# Design review: a nanobody against an antibiotic biosynthesis monooxygenase

This site asks a binder to satisfy exposed backbone and cover nonpolar side chains while accommodating the charged residues around them. It lies where a strand runs beside a helix on an antibiotic biosynthesis monooxygenase from Alphaproteobacteria.

Target sequence: MPILIAGTIDFDPTRAEAAIRDGEPYIEASRREKGCIAYNWALDPLVPGRVHVYEEWEDEPALAGHFRDQSYVSMRDHLGQYGLIKSSVRKYRCDAVASVYDSKGVPRPDFQAEGE

Starting nanobody: QVQLQESGGGLVQAGGSLRLSCTTSGFPSDLLALSWFRQAPGEEREFVGAINLFGLTTDYADSVKGRFTISRDNAKNTFYLQMNSLKTEDTAVYYCAASEYFIKDLRDESKYEYWGQGTQVTVSS

Predicted starting complex, target first:
């Protein structure tokens, strides 16, 4: 089952963009790791200094591999140099995944299979 | 809601070891710092050691370096202070403190917004 990692890291507003820009090698390295489905850092357009984190991993073994990777250790050291203020990042184990829209383009809140 | 709870204090002979625990719960964001302070009777509270929870760097008072170690339980919301080679001057009430904010000077007790109730450690000769 996929593992999602999502949340925010707040930096000094004058340094957040540089934290992301200079973090490109870590983002690229993570994207190439076995079992990495998605990995990104993005600035919040409305809250100065806030960076949104989104990651998706195939399973727990894939995420465990990421945490042992030397680039992960280096990435944490990197982020700590950019005026770190606060962090609120969580992991979520998915038990279901479905498209937001059905085959007729209707948005659905349920996880029911199409064609039923 | 937010709670810090120390445990593991007690009586121990000089040269012995003791492990304190600090259980954390109810925090709305990530903890970025956790520290231990201690206060002996009639003295000011003093810094023992701290950990930066983002970079996992540590700082220790000179009087405890090499004897005390801060660690975290991987699966739990618990932090430990492992105290080895205890001395009678280590006798004090030990407090766990935490912050959801990054702290540049981990020794600055004014930067910690959350404090436990304390646990007594007594080292007999």
């Amino acid at each position: 089952m996929p593992i999602l990692i999502a949340g925010t890291i707040d930096f000094d507003p004058t340094r957040a963009e540089a934290a992301i820009r200079d973090g490109e090698p870590y983002i690229e390295a993570s994207r190439r790791e076995k079992g990495c489905i998605a990995y990104n850092w993005a600035l919040d357009p409305l809250v100065p200094g806030r960076v949104h984190v989104y990651e998706e991993w195939e399973d727990e073994p894939a995420l465990a591999g990421h945490f042992r990777d030397q680039s992960y250790v280096s990435m944490r050291d990197h982020l700590g140099q950019y005026g770190l203020i606060k962090s609120s990042v969580r992991k979520y184990r998915c038990d279901a995944v479905a498209s937001v829209y059905d085959s007729k383009g209707v948005p659905r809140p349920d996880f029911q299979a199409e064609g039923e | 809601q937010v709670q810090l709870q120390e445990s593991g204090g007690g009586l121990v002979q000089a040269g012995g070891s003791l492990r304190l625990s600090c259980t954390t719960s109810g925090f709305p964001s990530d903890l970025l710092a956790l520290s231990w302070f201690r206060q002996a009777p009639g003295e000011e509270r003093e810094f023992v050691g701290a950990i930066n929870l983002f970079g996992l760097t540590t700082d220790y008072a000179d009087s405890v370096k090499g004897r005390f170690t801060i660690s975290r339980d991987n699966a739990k919301n618990t932090f430990y202070l492992q105290m080895n080679s205890l001395k009678t001057e280590d006798t004090a009430v030990y407090y766990c403190a935490a912050s959801e904010y990054f702290i540049k000077d981990l020794r600055d007790e004014s930067k910690y917004e959350y404090w436990g109730q304390g646990t007594q450690v007594t080292v007999s000769s």

The nanobody's CDR1 loop follows the target strand from Lys86 to Arg90. In CDR2, Phe54 sits among target Ile9, Arg76, Leu79 and Leu84, while Tyr101 and Phe102 of CDR3 cover the target around Ile85. All structures and outcomes here are computed predictions, unverified by measurement.

## Round 1: R107G

There is reason to expect that R107G weakens binding. Binder Arg107, in CDR3, has no lasting contact with the target, yet the glycine variant cannot be placed reliably. The contacts do not explain this, though glycine may loosen the loop. The starting design remains the parent sequence.

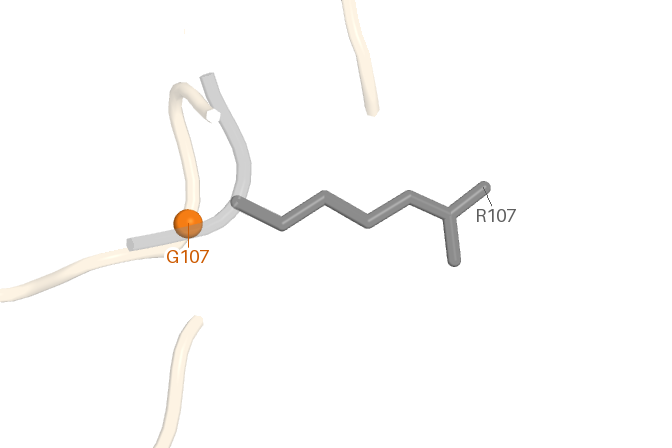
R107G, with the old side chain in gray and the new in orange; target residues, blue in close-ups, are too distant to be drawn. Throughout, dashed lines are the polar contacts of just the one model drawn; the text goes by what most predictions agree on, which may be fewer bonds.

## Round 2: D30N+F54D

The D30N+F54D variant performs worse than the parent sequence in prediction, with no dependable binding geometry. Binder Asp30 hydrogen-bonds to target Ser87 and Val89 and forms a salt bridge with Arg90, which neutral asparagine cannot keep. Aspartate at 54 replaces a ring in largely nonpolar surroundings with a charge. Either swap could be responsible.

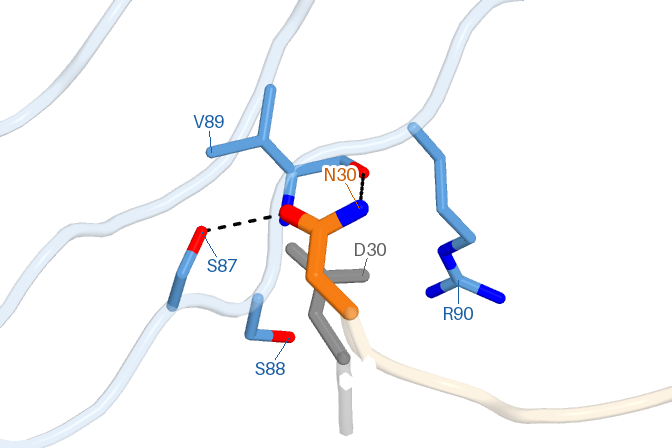
D30N beside target Ser87, Ser88, Val89 and Arg90.

## Round 3: F54N+F102V

Against the parent sequence, F54N+F102V is predicted to give a poorer binder, whose placement is uncertain. Both original rings touch target Leu84, one from CDR2 and the other from CDR3. Smaller side chains probably leave this hydrophobic patch less well covered, although their separate costs are unknown.

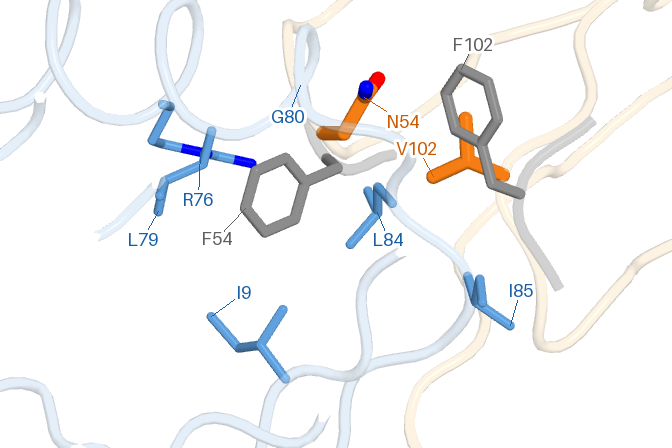
F54N+F102V laid onto the parent's pose, with target Ile9, Arg76, Leu79, Leu84 and Ile85.

## Round 4: E100R+Y101N

Binding is expected to weaken with E100R+Y101N, and no clear complex emerges. In the parent's CDR3, Glu100 grazes target Ile85 and Lys86, while Tyr101 rests against both. Arginine may repel the lysine, and asparagine lacks the ring's broad surface, but this round cannot separate those effects.

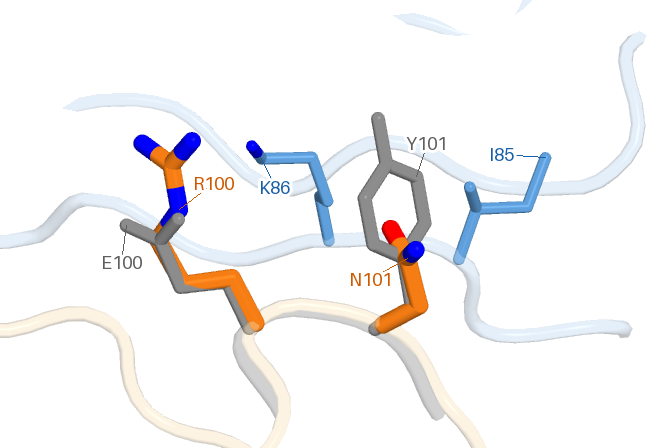
E100R+Y101N laid onto the parent's pose, with target Ile85 and Lys86.

## Round 5: F54H+F102S

As modelled, F54H+F102S does worse than the parent sequence and has no settled position on the target. Histidine offers a smaller, more polar ring to target Leu79 and Leu84, and serine removes the ring lying against target Leu84 and Ile85. Lost hydrophobic contact is a plausible cost of the pair.

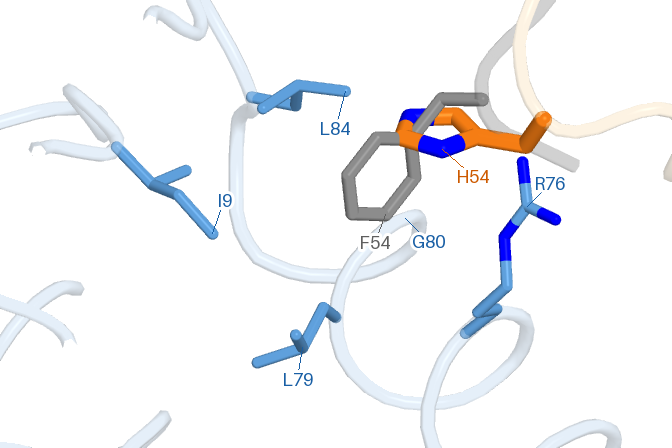
F54H laid onto the parent's pose, among target Ile9, Arg76, Leu79, Gly80 and Leu84.

## Round 6: F54L+G55K

F54L+G55K is predicted to leave the nanobody a poorer binder, without a reliable fit. Leucine keeps binder position 54 nonpolar but gives up its flat ring. Binder Gly55 lies close to target Arg76 and Asp77, so lysine adds bulk and positive charge near an arginine. Neither swap can be blamed alone.

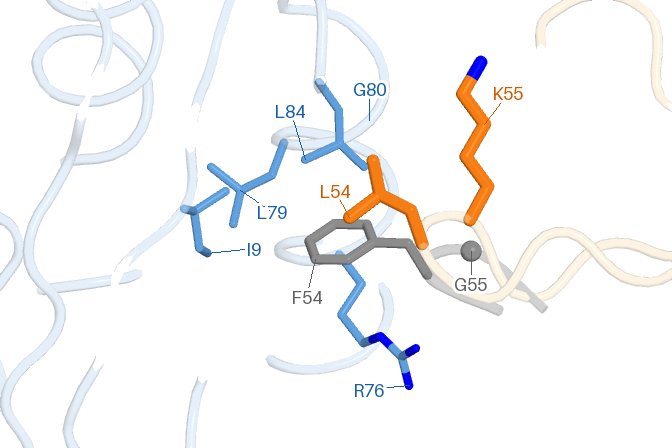
F54L+G55K laid onto the parent's pose, with target Ile9, Arg76, Leu79, Gly80 and Leu84.

## Round 7: L32I

There is reason to expect weaker binding from L32I. Binder Leu32, in CDR1, leans against target Leu84 and Lys86, whereas the variant's contacts cannot be assigned. The two side chains are isomers, so shape is the likely issue: isoleucine branches closer to the backbone.

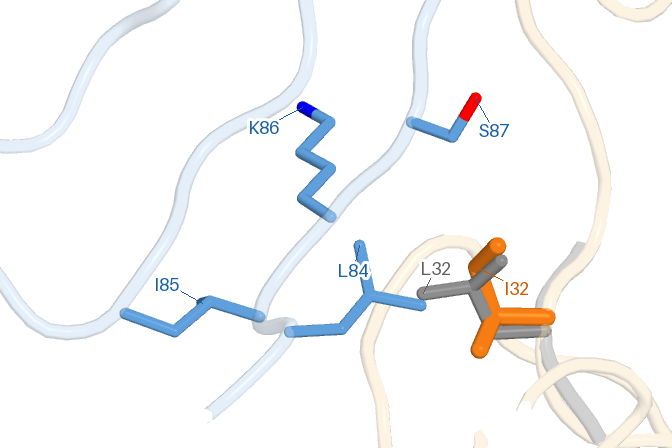
L32I beside target Leu84, Ile85, Lys86 and Ser87.

## Round 8: E100S

The E100S variant falls behind the parent sequence in prediction, and its orientation is unresolved. Binder Glu100 only brushes target Ile85 and Lys86, but its charge may attract that lysine from a distance. Short, neutral serine would forfeit the attraction.

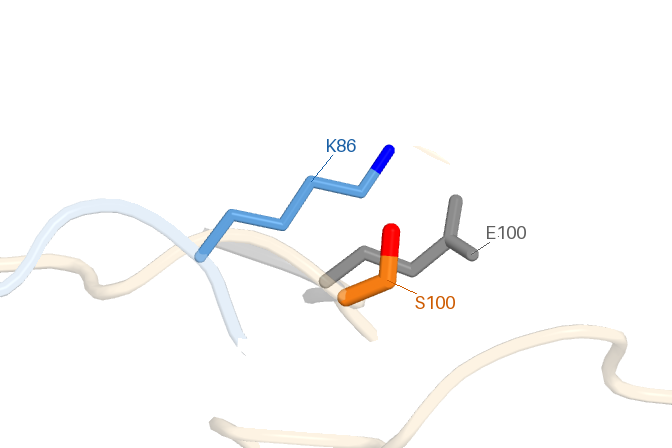
E100S near target Lys86.

## Round 9: S29E+D30H

Against the parent sequence, S29E+D30H is predicted to bind less well, with no trustworthy arrangement. Binder Ser29 normally meets target Ser88, and Asp30 bonds along the same strand and pairs with target Arg90. Both replacements are larger and histidine lacks the negative charge, so either could disturb this polar network.

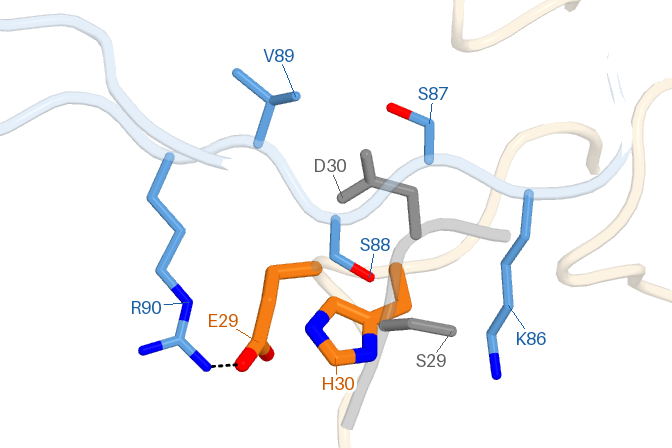
S29E+D30H along the target strand from Lys86 to Arg90.

## Round 10: F102V

F102V alone is expected to weaken binding, and its complex is poorly defined. Binder Phe102 covers target Leu84 and Ile85 and shares a backbone hydrogen bond with Ile85. Valine could in principle make that bond too, which suggests that the large side chain helps hold the backbone in place.

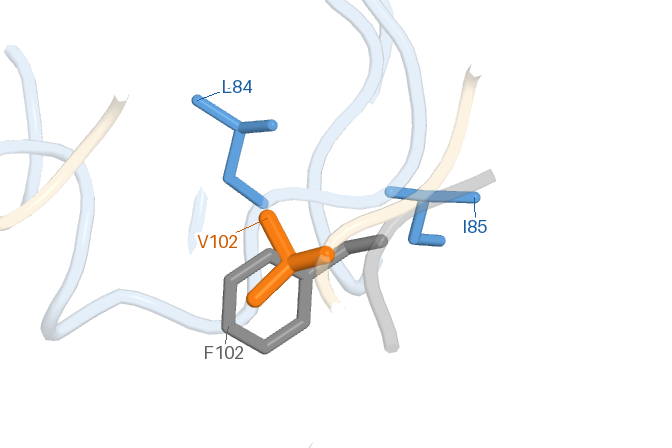
F102V beside target Leu84 and Ile85.

## Round 11: G55L

In prediction, G55L performs far better than the parent sequence, and it is carried forward. Binder Gly55 skims Arg76 and Asp77 on the target helix; leucine also reaches Gly80, still lightly. Elsewhere, binder Leu32 trades target Leu84 for Ser87, and binder Leu53 loses its backbone hydrogen bond to target Arg76.

These contacts do not account for so large a gain. One possibility is that replacing flexible glycine steadies CDR2 next to Phe54.

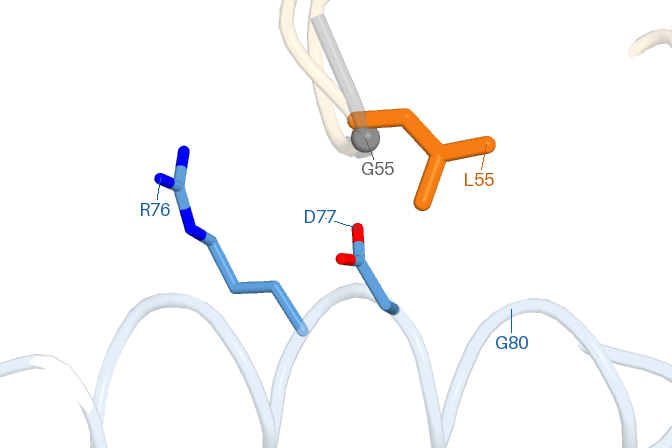
G55L near target Arg76, Asp77 and Gly80.

## Round 12: L55R

Against the new parent sequence, L55R is predicted to give a poorer binder, so Leu55 stays. Arginine gains a salt bridge to target Asp77, binder Phe54 picks up target Gly80, and binder Leu32 shifts from target Ser87 back to Leu84. The ion pair may not repay the cost of stripping water from a charge and holding it near target Arg76.

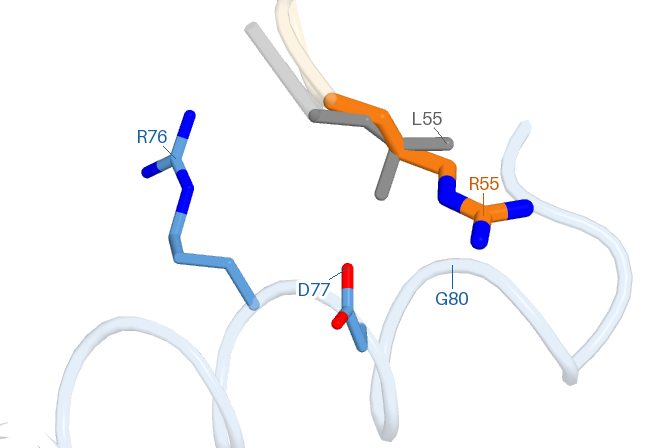
L55R near target Arg76, Asp77 and Gly80.

## Round 13: S29Q+L55R

There is reason to expect much weaker binding from S29Q+L55R, which cannot be positioned with any certainty. In the parent, Ser29 lightly borders the target strand from Lys86 to Arg90. The loss exceeds that of L55R alone, suggesting that the longer glutamine adds a penalty, at least alongside Arg55.

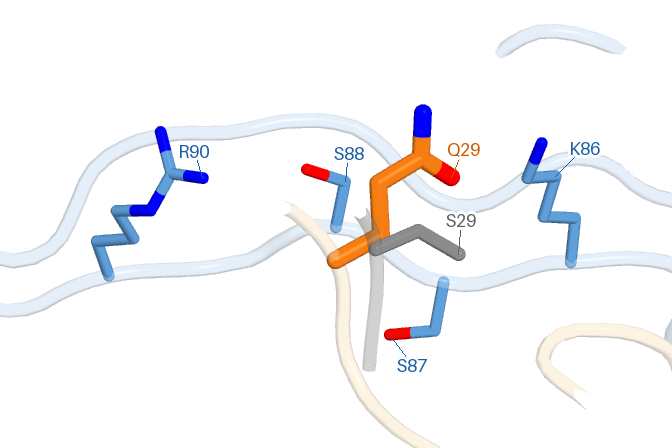
S29Q beside target Lys86, Ser87, Ser88 and Arg90.

## Round 14: F54W

The modelled F54W variant outperforms the parent sequence, and the swap is kept with G55L. Like phenylalanine, tryptophan lies against target Arg76, Leu79 and Leu84. It also reaches target Ser87, which binder Leu32 releases, and hydrogen-bonds with Arg76 through both its backbone and its side chain. The indole probably fills the space more completely while offering its NH to the target backbone.

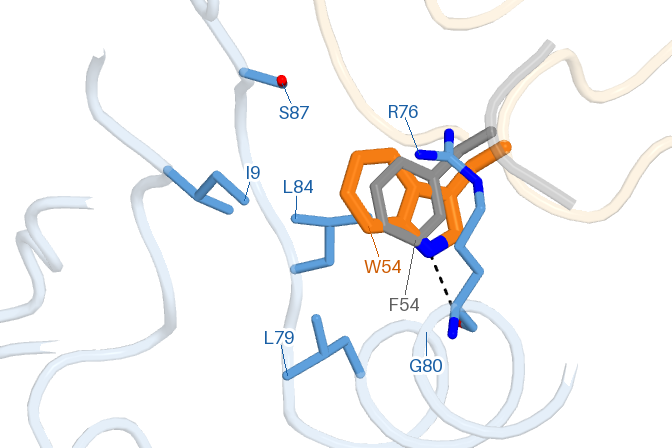
F54W among target Ile9, Arg76, Leu79, Gly80, Leu84 and Ser87.

## Round 15: E100K

E100K is predicted to leave a poorer binder than the parent sequence and is dropped. Lysine keeps glutamate's faint contact with target Ile85 and Lys86 and extends it to Ser87. With so little change in contact, repulsion from target Lys86 is a reasonable inference, consistent with the serine and arginine variants.

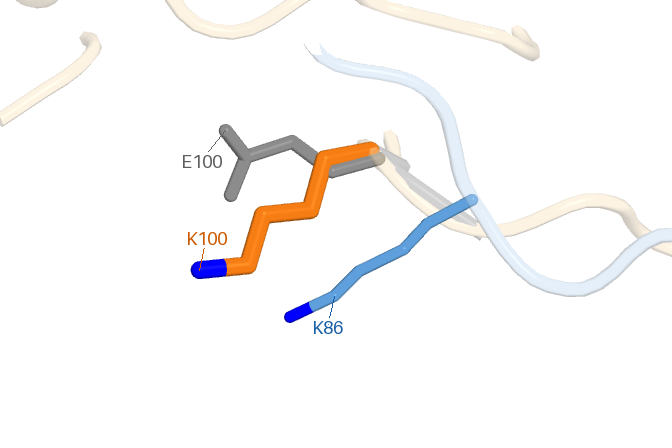
E100K near target Lys86.

## Round 16: W54F+Y101R

Weaker binding is expected from W54F+Y101R, so the parent sequence stands. Returning to Phe54 gives up the hydrogen bonds to target Arg76 and hands the Ser87 contact back to binder Leu32. Binder Arg101 still meets target Lys86 but loses Ile85. The reversal could explain the decline by itself, leaving the effect of Y101R uncertain.

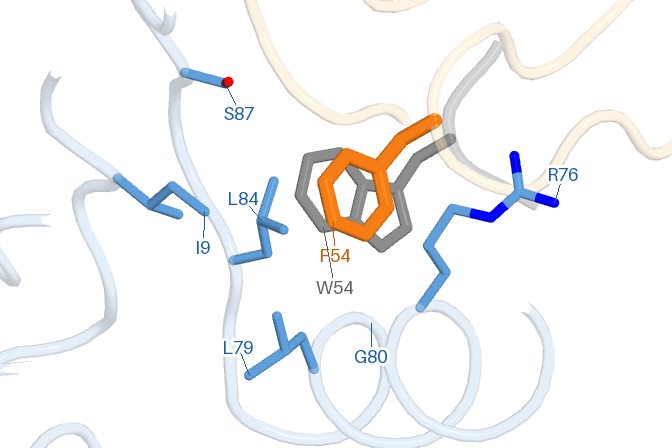
W54F among target Ile9, Arg76, Leu79, Gly80, Leu84 and Ser87.

## Round 17: F102W+K104E

F102W+K104E does better than the parent sequence in prediction, and both swaps are kept. Binder Trp102 retains phenylalanine's contacts with target Gly80, Leu84 and Ile85, including the backbone bond to Ile85. Binder position 104 makes no persistent contact as either residue. A broader ring or a more negative CDR3 could help, but the unchanged contacts do not say which.

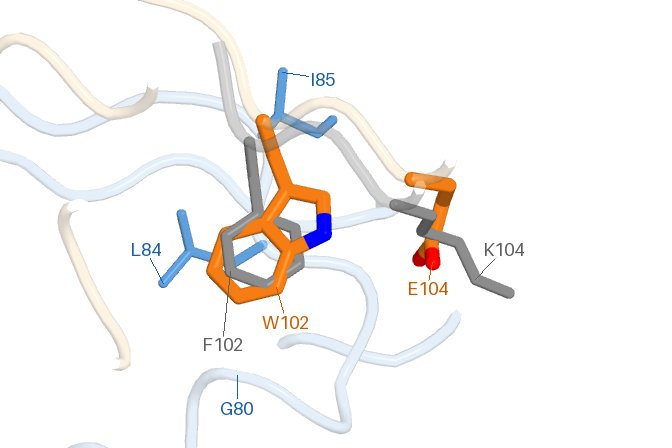
F102W+K104E with target Gly80, Leu84 and Ile85.

## The resulting design: F54W+G55L+F102W+K104E

The best design has a confidently modelled interface and is predicted to bind far better than the starting nanobody.

Final sequence: QVQLQESGGGLVQAGGSLRLSCTTSGFPSDLLALSWFRQAPGEEREFVGAINLWLLTTDYADSVKGRFTISRDNAKNTFYLQMNSLKTEDTAVYYCAASEYWIEDLRDESKYEYWGQGTQVTVSS

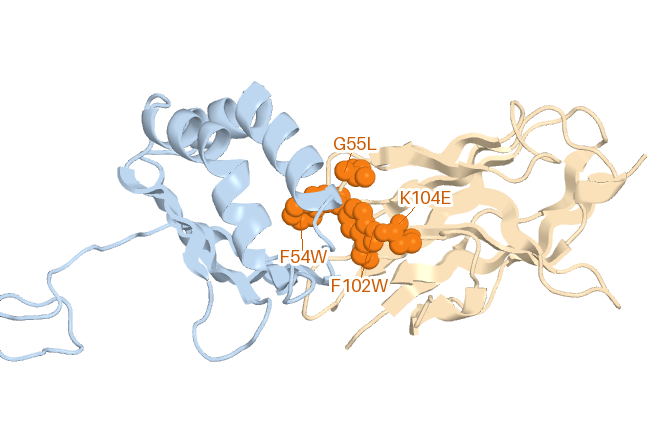
The whole final complex, with the target pale blue, the binder pale orange and side chains that differ from the start as orange spheres.

## What this target wants

The predictions favor large aromatics at binder positions 54 and 102, both against target Leu84. Tryptophan at 54 is supported by a single swap, whereas tryptophan at 102 is supported only together with Glu104. At 55, leucine is preferred to glycine or arginine despite its light contact.

Along the target strand, the favored design keeps backbone hydrogen bonds from binder Pro28, Asp30 and Trp102, with a small serine at 29 and leucine at 32. Asp30 retains its bonds to target Ser87 and Val89, although its initial salt bridge to Arg90 is absent from the final complex. Binder Tyr101 covers target Ile85 and Lys86, and acidic Glu100 is preferred beside it.

The predictions argue against shrinking the aromatics, putting positive charge at binder positions 55 or 100, and substituting isoleucine at 32. They also caution against glycine at 107, since even a residue without steady target contact may support the loop that binds.